# Tuning a minibinder against a NUDIX hydrolase

The target is a NUDIX hydrolase from Deinococcus maricopensis, or possibly one domain of it. Its site is built mainly from strands and loops, where aromatic side chains sit among many arginines and lysines. The binder is a helical protein of 88 residues.

Target sequence: MAEPRIGVGSIVLRGDEILLVRERGRWSLPKGGLEAGELVQTGAIRETYEETGLRVETRELAFIVEFHAQTWGHHLQFFYVGREVGGTLGPRDPDKEVQEAKFIPIRQLREYLRFRPRLLALEAWLKERRPRHFVFDLDQEPAMLRKRRRVDGAADAVE

Starting binder: ERFNFDPSDKRSAYDLLFAVMRHEAAKYGGEAEEFLATLSEEDRLEFMLDFVYENLNRSELKGIALDYFGLSEEEFEQFEKALEELNQ

Computed backbone of the complex, before any changes:
């Protein structure tokens, strides 16, 4: 039986723009796996530097996104608000898997992010700017992963 | 040799992507083939790409491709290129 995968990452904003990374041809928030013995906030800072070259401090949780299905396993991802304090944009990851780090206009977010659980959580947080735990039971809502036109409504969240 | 990958055939990249996903999903007891049969071809591809990107980093993907499916390193690089093209 597999343990939940713990992901850690950040949301870094510059005005109306948001920091994303491209890896293996797909865009996402800067994020990666939590390391052994590492606190989640520390991991968010580390992954942001490794994937983007930017040094951030974090004080606020932005959101937690959790998703589970028999075909997907169990994922719990923590995203912190990252305030830039230094660095220079460009990947620093030791495995050189990140192809690009870039600020994109928030209005173009759906052109970049395709993984819906994280996209919906991020959009809800961008609207309300308060910490929430978003839960996606994909066995109950398998259509969540289908490519569809947007339906009005917010993702379910546990507060 | 467990998978005969043909880099000149887009269907080969799709089939290998499915094989990788099925291999990884088996850890959770999931029936990937039955679920995918309920989806359109476009939705199947997006589902498999989402699965691979969220569940496997590059090192894990390479390990499965080389060690389980018998790809050479050159074939793995060609597979990665094909995945980026499918992702467009």
């Amino acid at each position: 039986m597999a343990e939940p995968r713990i992901g850690v990452g950040s949301i870094v904003l510059r005005g109306d723009e948001i920091l994303l990374v491209r890896e293996r041809g797909r865009w996402s928030l800067p994020k990666g796996g939590l390391e052994a013995g590492e606190l989640v906030q520390t991991g968010a800072i580390r992954e942001t530097y490794e994937e983007t070259g930017l040094r951030v401090e974090t004080r606020e949780l932005a959101f937690i996104v959790e998703f589970h299905a028999q075909t997907w396993g169990h994922h719990l991802q923590f995203f912190y608000v990252g305030r830039e304090v230094g660095g220079t944009l460009g990947p620093r990851d030791p495995d050189k898997e990140v192809q690009e780090a870039k600020f994109i206009p928030i209005r173009q977010l759906r052109e970049y992010l395709r993984f819906r659980p994280r996209l919906l959580a991020l959009e809800a947080w961008l609207k309300e700017r308060r910490p929430r735990h978003f839960v996606f039971d994909l066995d109950q809502e398998p259509a969540m992963l289908r490519k569809r036109r947007r339906v009005d409504g917010a993702a379910d969240a546990v507060e | 040799e467990r998978f005969n990958f043909d880099p000149s055939d887009k269907r080969s990249a799709y089939d290998l992507l499915f094989a990788v996903m099925r291999h990884e999903a088996a850890k959770y007891g999931g029936e990937a083939e039955e679920f995918l049969a309920t989806l359109s071809e476009e939705d199947r591809l997006e589902f498999m790409l989402d699965f691979v990107y969220e569940n496997l980093n590059r090192s894990e993907l390479k390990g499965i491709a080389l060690d389980y499916f018998g790809l050479s390193e050159e074939e793995f690089e060609q597979f990665e290129k094909a995945l980026e093209e499918l992702n467009q």

Every structure and binding effect described here comes from computation, not experiment. Each step mutates the best design so far, the incumbent, and is compared with it. Mutated residues belong to the binder, and the residues they contact belong to the target.

## Step 1: A32V

A32, in helix 2, only grazes target T71. Does a larger, branched side chain make a difference?

Prediction: The variant is predicted to bind better and becomes the incumbent. V32 also just grazes T71, so the contacts do not explain the gain.

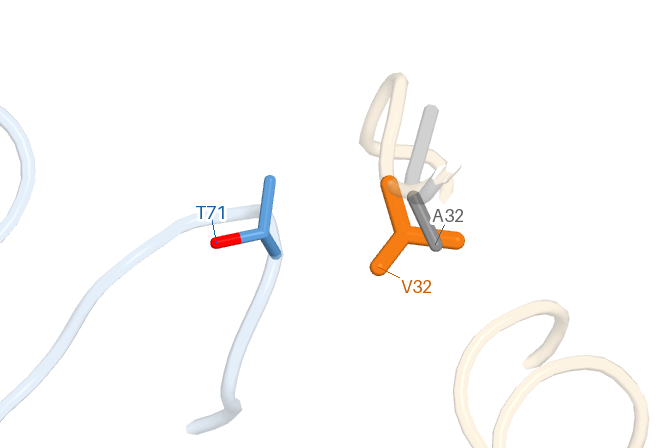
A32V beside target T71, with the old side chain gray, the new one orange and target residues blue. Only one of the repeated predictions is pictured each time, with dashes for its possible hydrogen bonds; only those that persist from model to model count as bonds in the text.

## Step 2: A25L/E42D/R58Q

A25 in helix 1 brushes target T71, E42 in helix 3 brushes K147, and R58 in helix 4 rests against E97. What happens when the first grows and the others shorten?

Prediction: Predicted affinity decreases, and the incumbent stays. L25 packs against T71 and the other positions keep their contacts, but binder Y28 leaves target W72. That loss may matter, as may removing a positive charge beside E97.

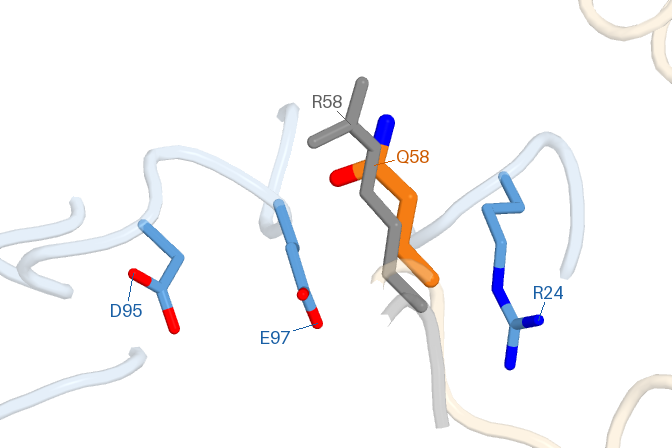
R58Q with target R24, D95 and E97.

## Step 3: T38Y/F51W/L61D

F51 in helix 3 lies against target W72. Loop residue T38 barely reaches R146, as L61 in helix 4 barely reaches R24. How do bigger rings and a new acid fare?

Prediction: This design is predicted to bind far worse and is dropped. It yields no reliable pose. Tryptophan might crowd W72, or aspartate might disturb the binder's fold, but neither can be singled out.

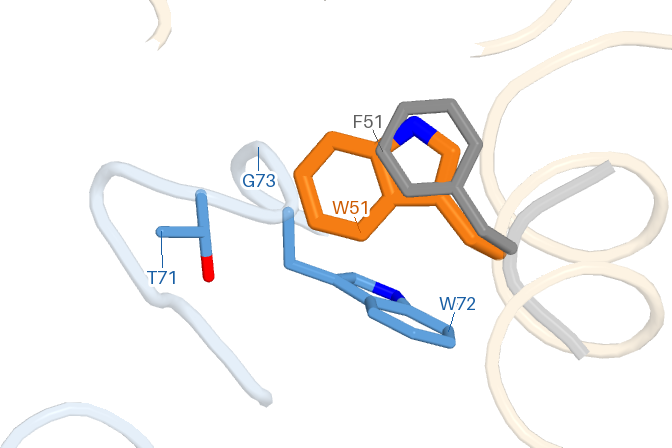
F51W laid onto the incumbent's pose, with target T71, W72 and G73.

## Step 4: F47H/L56R/L61P

F47 in helix 3 packs against target W72 and L145, loop residue L56 makes a backbone hydrogen bond to R24, and L61 skims R24. What follows from replacing these hydrophobic residues?

Prediction: The mutations are predicted to weaken binding greatly and are discarded. Again the pose is uncertain. Proline could disrupt helix 4, and arginine could be repelled by R24.

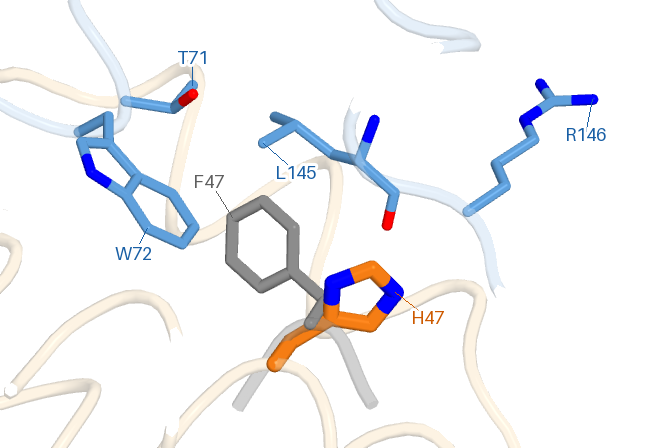
F47H laid onto the incumbent's pose, with target T71, W72, L145 and R146.

## Step 5: E46Q/L49F/E54Q

In helix 3, E46 forms salt bridges with target R26 and R114, and L49 grazes both. E54 pairs with R118 while lying against W72 and F115. What do amides and an added ring do here?

Prediction: The variant is predicted to bind much more weakly, so the incumbent stands. Q46 retains only packing on K147, and F49 barely meets R26. Q54 keeps its packing, adds F67, and hydrogen-bonds to Q77 and R118. These neutral contacts apparently cannot offset the combined changes, which remove negative charge from a basic site.

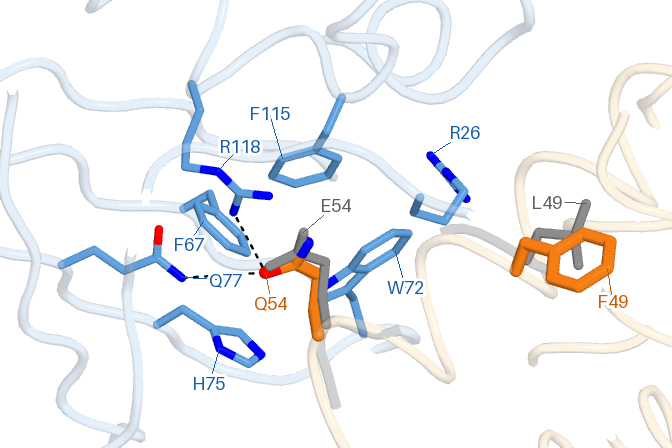
E54Q and L49F with target R26, F67, W72, Q77, F115 and R118.

## Step 6: F35V/L49E/Y53I

F35 in helix 2 packs against target P142 and L145, and L49 skims R26 and R114. Y53 in helix 3 lies on E23 and R26, with a backbone hydrogen bond to R24. How does trading rings for branched side chains, alongside a new acid, turn out?

Prediction: Predicted affinity falls, and nothing is kept. E49 gains a salt bridge with R26, but V35 holds only P142 and I53 only R26. Binder D43 and N87 also lose hydrogen bonds to the target. The losses probably outweigh the new ion pair.

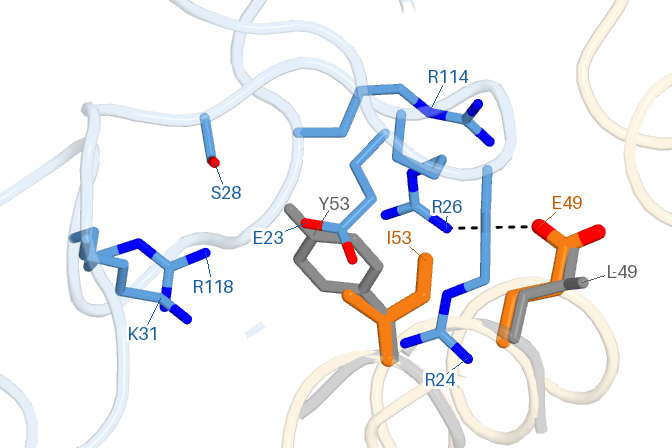
Y53I and L49E with target E23, R24, R26 and R114.

## Step 7: Y28Q/V32T/F51K

Y28 in helix 1 covers target A2, W72 and G73. V32 grazes T71, and F51 lies against W72. What is the effect of flexible or smaller polar replacements?

Prediction: The design is predicted to bind far worse and is set aside. Q28 and K51 hydrogen-bond to the backbones of G73 and T71 respectively, K51 packs on T71 and W72, and T32 still grazes T71. Removing aromatic rings from around W72 is a plausible cost.

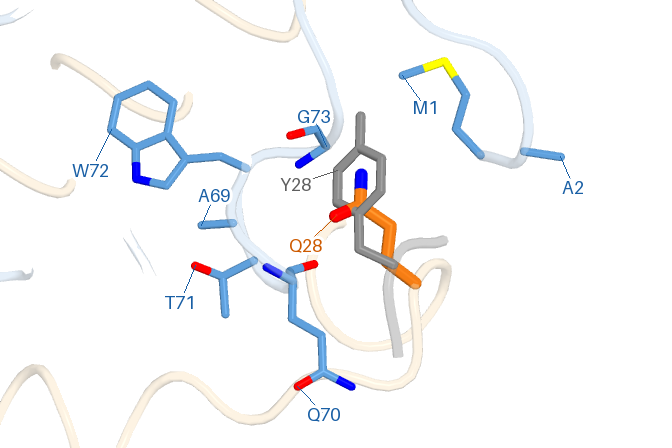
Y28Q with target A2, T71, W72 and G73.

## Step 8: F35E/D50N/Y53D

F35 rests on target P142 and L145, and Y53 contacts E23, R24 and R26. D50 in helix 3 pairs with R26 and packs against W72 and F115. What comes of turning the rings into acids while neutralizing D50?

Prediction: The variant is predicted to bind more tightly and takes over as incumbent. D53 forms salt bridges with R24 and R26, N50 keeps its packing and hydrogen-bonds to R26, and E35 hydrogen-bonds to T71. Binder E54 also gains a hydrogen bond to Q77. A carboxylate reaching both arginines likely helps, though no mutation is tested alone.

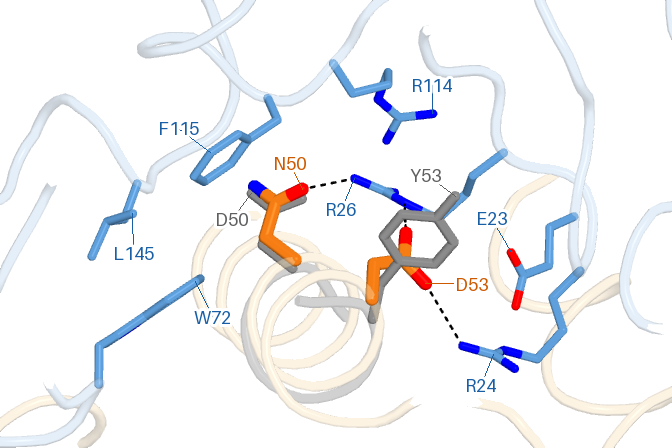
D50N and Y53D with target R24, R26, W72 and F115.

## Step 9: F47Y/F51Y/N87S

F47 and F51 both lie against target W72, with F47 also on L145. N87 in helix 5 hydrogen-bonds to R26 and the R24 backbone. What do added ring hydroxyls and a shorter residue 87 bring?

Prediction: Predicted affinity increases, making this the incumbent. Both tyrosines preserve the packing, while Y47 hydrogen-bonds to T71 and W72, and Y51 to the T71 backbone. S87 rests on R26 and makes a backbone hydrogen bond to R114, and binder E80 and L83 engage R24. Adding polar contacts without giving up the rings may explain the gain, although S87 could contribute too.

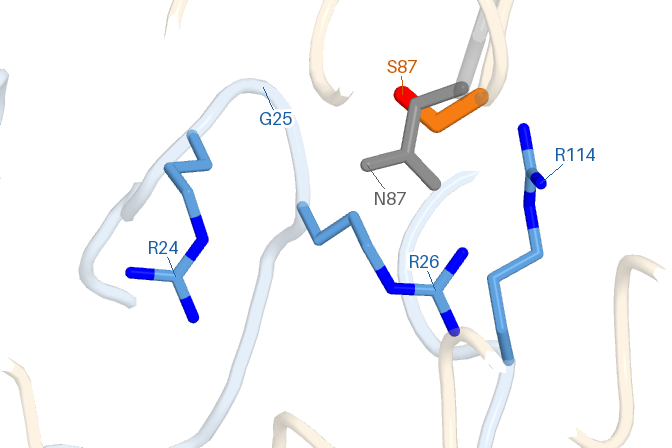
N87S with target R24, G25, R26 and R114.

## Step 10: E35D

E35 packs against and hydrogen-bonds to target T71, but sits near the like-charged D139. Does a shorter acid change anything?

Prediction: Predicted affinity is about the same, and E35 stays. D35 keeps the hydrogen bond but loses both the packing and the closeness to D139, effects that may cancel.

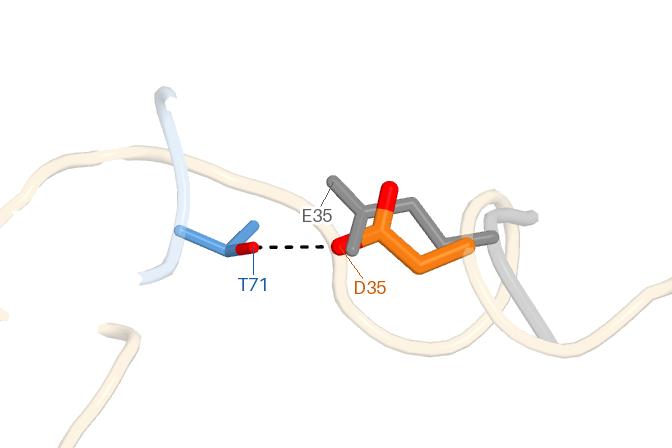
E35D beside target T71.

## Step 11: A25V/G29I/E54Q

A25 brushes target T71, and loop residue G29 brushes Q70. E54 now pairs with K31 and R118, hydrogen-bonds to Q77, and packs against F67, W72 and F115. How do added bulk and an amide fare together?

Prediction: These mutations are predicted to weaken binding sharply and are not kept. No dependable pose emerges. Losing the charge at 54 is again a suspect, but isoleucine could also strain a loop suited to glycine.

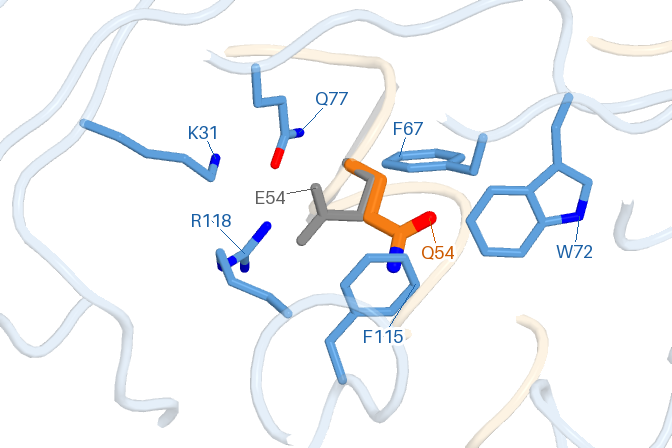
E54Q laid onto the incumbent's pose, with target K31, W72, Q77 and R118.

## Step 12: L39Y

Loop residue L39 leans on target R146. What does an aromatic ring do in its place?

Prediction: Predicted binding is essentially unchanged, so L39 remains. Y39 leans on the same arginine, suggesting that either side chain offers enough surface.

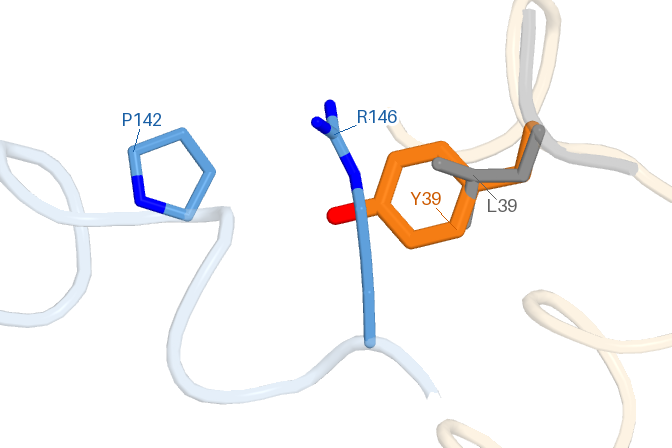
L39Y with target P142 and R146.

## Step 13: E35L/E46I/L49I

E35 hydrogen-bonds to target T71, E46 pairs with R26 and R114, and L49 now packs against R26. What happens with branched hydrophobic residues throughout?

Prediction: The variant is predicted to bind worse, and the incumbent holds. L35 packs on P142, I46 on K147 and I49 on R26. The acids' polar contacts disappear, as do binder Y47's hydrogen bond to T71 and binder N50's to R26. Packing seems an inadequate substitute for this network.

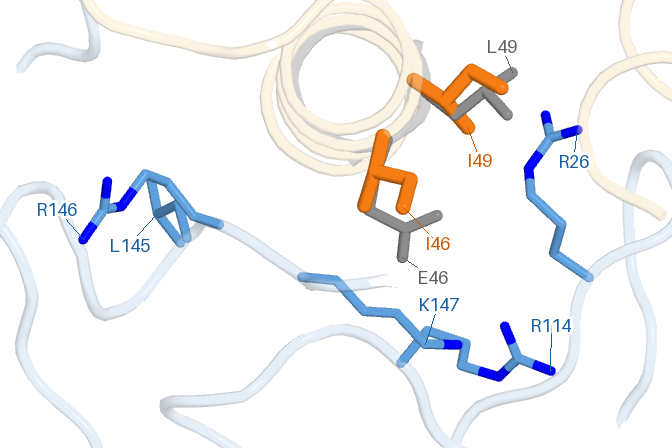
E46I and L49I with target R26, R114 and K147.

## Step 14: E46Y

Besides pairing with target R26 and R114, E46 rests against K147. How does tyrosine alone compare?

Prediction: Predicted affinity barely moves, and E46 is retained. Y46 gives up the salt bridges but hydrogen-bonds to the R114 backbone and spreads across R114, L145, R146 and K147. This broader contact may compensate, so charge at 46 appears replaceable.

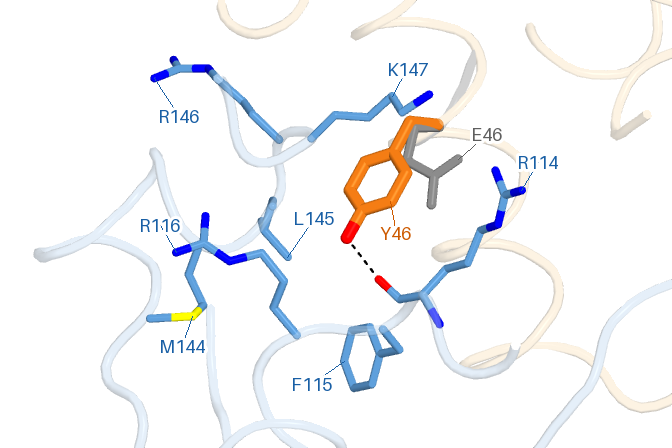
E46Y with target R114, L145, R146 and K147.

## Step 15: G30I/E35A/E54S

Loop residue G30 skims target Q70 and T71, and E35 hydrogen-bonds to T71. E54 reaches K31, Q77 and R118 past the target's aromatic residues. What results from enlarging the glycine and trimming both acids?

Prediction: The design is predicted to bind far more weakly and is discarded. I30 and A35 pack against T71, while S54 keeps only W72. Binder Y28 loses its packing on W72 and G73, and binder Y51 its hydrogen bond to T71. Both the missing salt bridges and the disturbed aromatic contacts probably contribute.

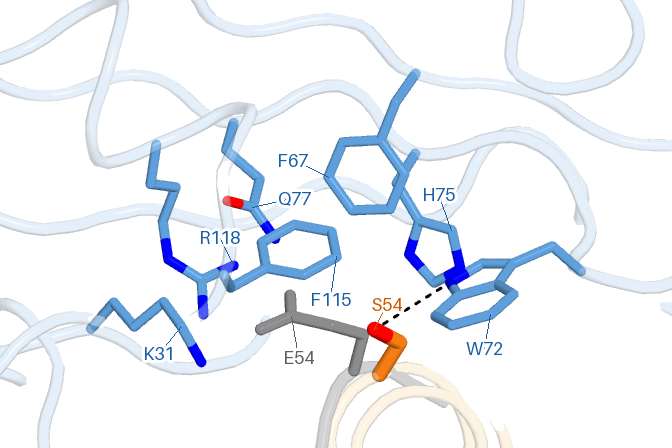
E54S with target K31, F67, W72, Q77, F115 and R118.

## The final design

The best design comes from step 9 and carries A32V/F35E/F47Y/D50N/F51Y/Y53D/N87S. It is predicted to bind far better than the start, with a confidently modelled interface.

Final binder: ERFNFDPSDKRSAYDLLFAVMRHEAAKYGGEVEEELATLSEEDRLEYMLNYVDENLNRSELKGIALDYFGLSEEEFEQFEKALEELSQ

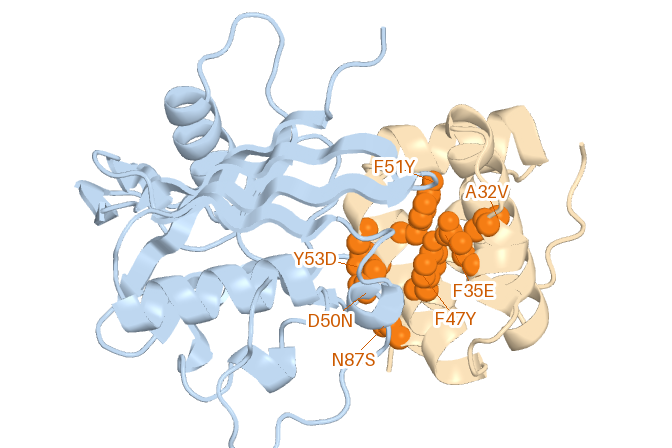
The final complex, with the target pale blue, the binder pale orange and side chains that differ from the start as orange spheres.

## What this target wants

The predictions favor an interface centered on binder helix 3, with aromatic rings at binder positions 28, 47 and 51 around target W72. Tyrosines at 47 and 51 add hydrogen bonds to target T71, as does either acid at 35. Valine is preferred to alanine at 32, for unclear reasons.

They also favor acids facing the target's basic residues: binder D53 against R24 and R26, and binder E54 against K31 and R118. Every variant replacing E54 is predicted to bind far worse, although each carries other mutations. Binder N50 and S87 offer small polar side chains beside target R26. Position 46 accepts glutamate or tyrosine, and 39 leucine or tyrosine.

The predictions argue against stripping rings from around target W72, neutralizing binder E54, enlarging binder A25, G29 or G30, and putting aspartate or proline at 61. These cautions rest on combined mutations, so none is established for a single position.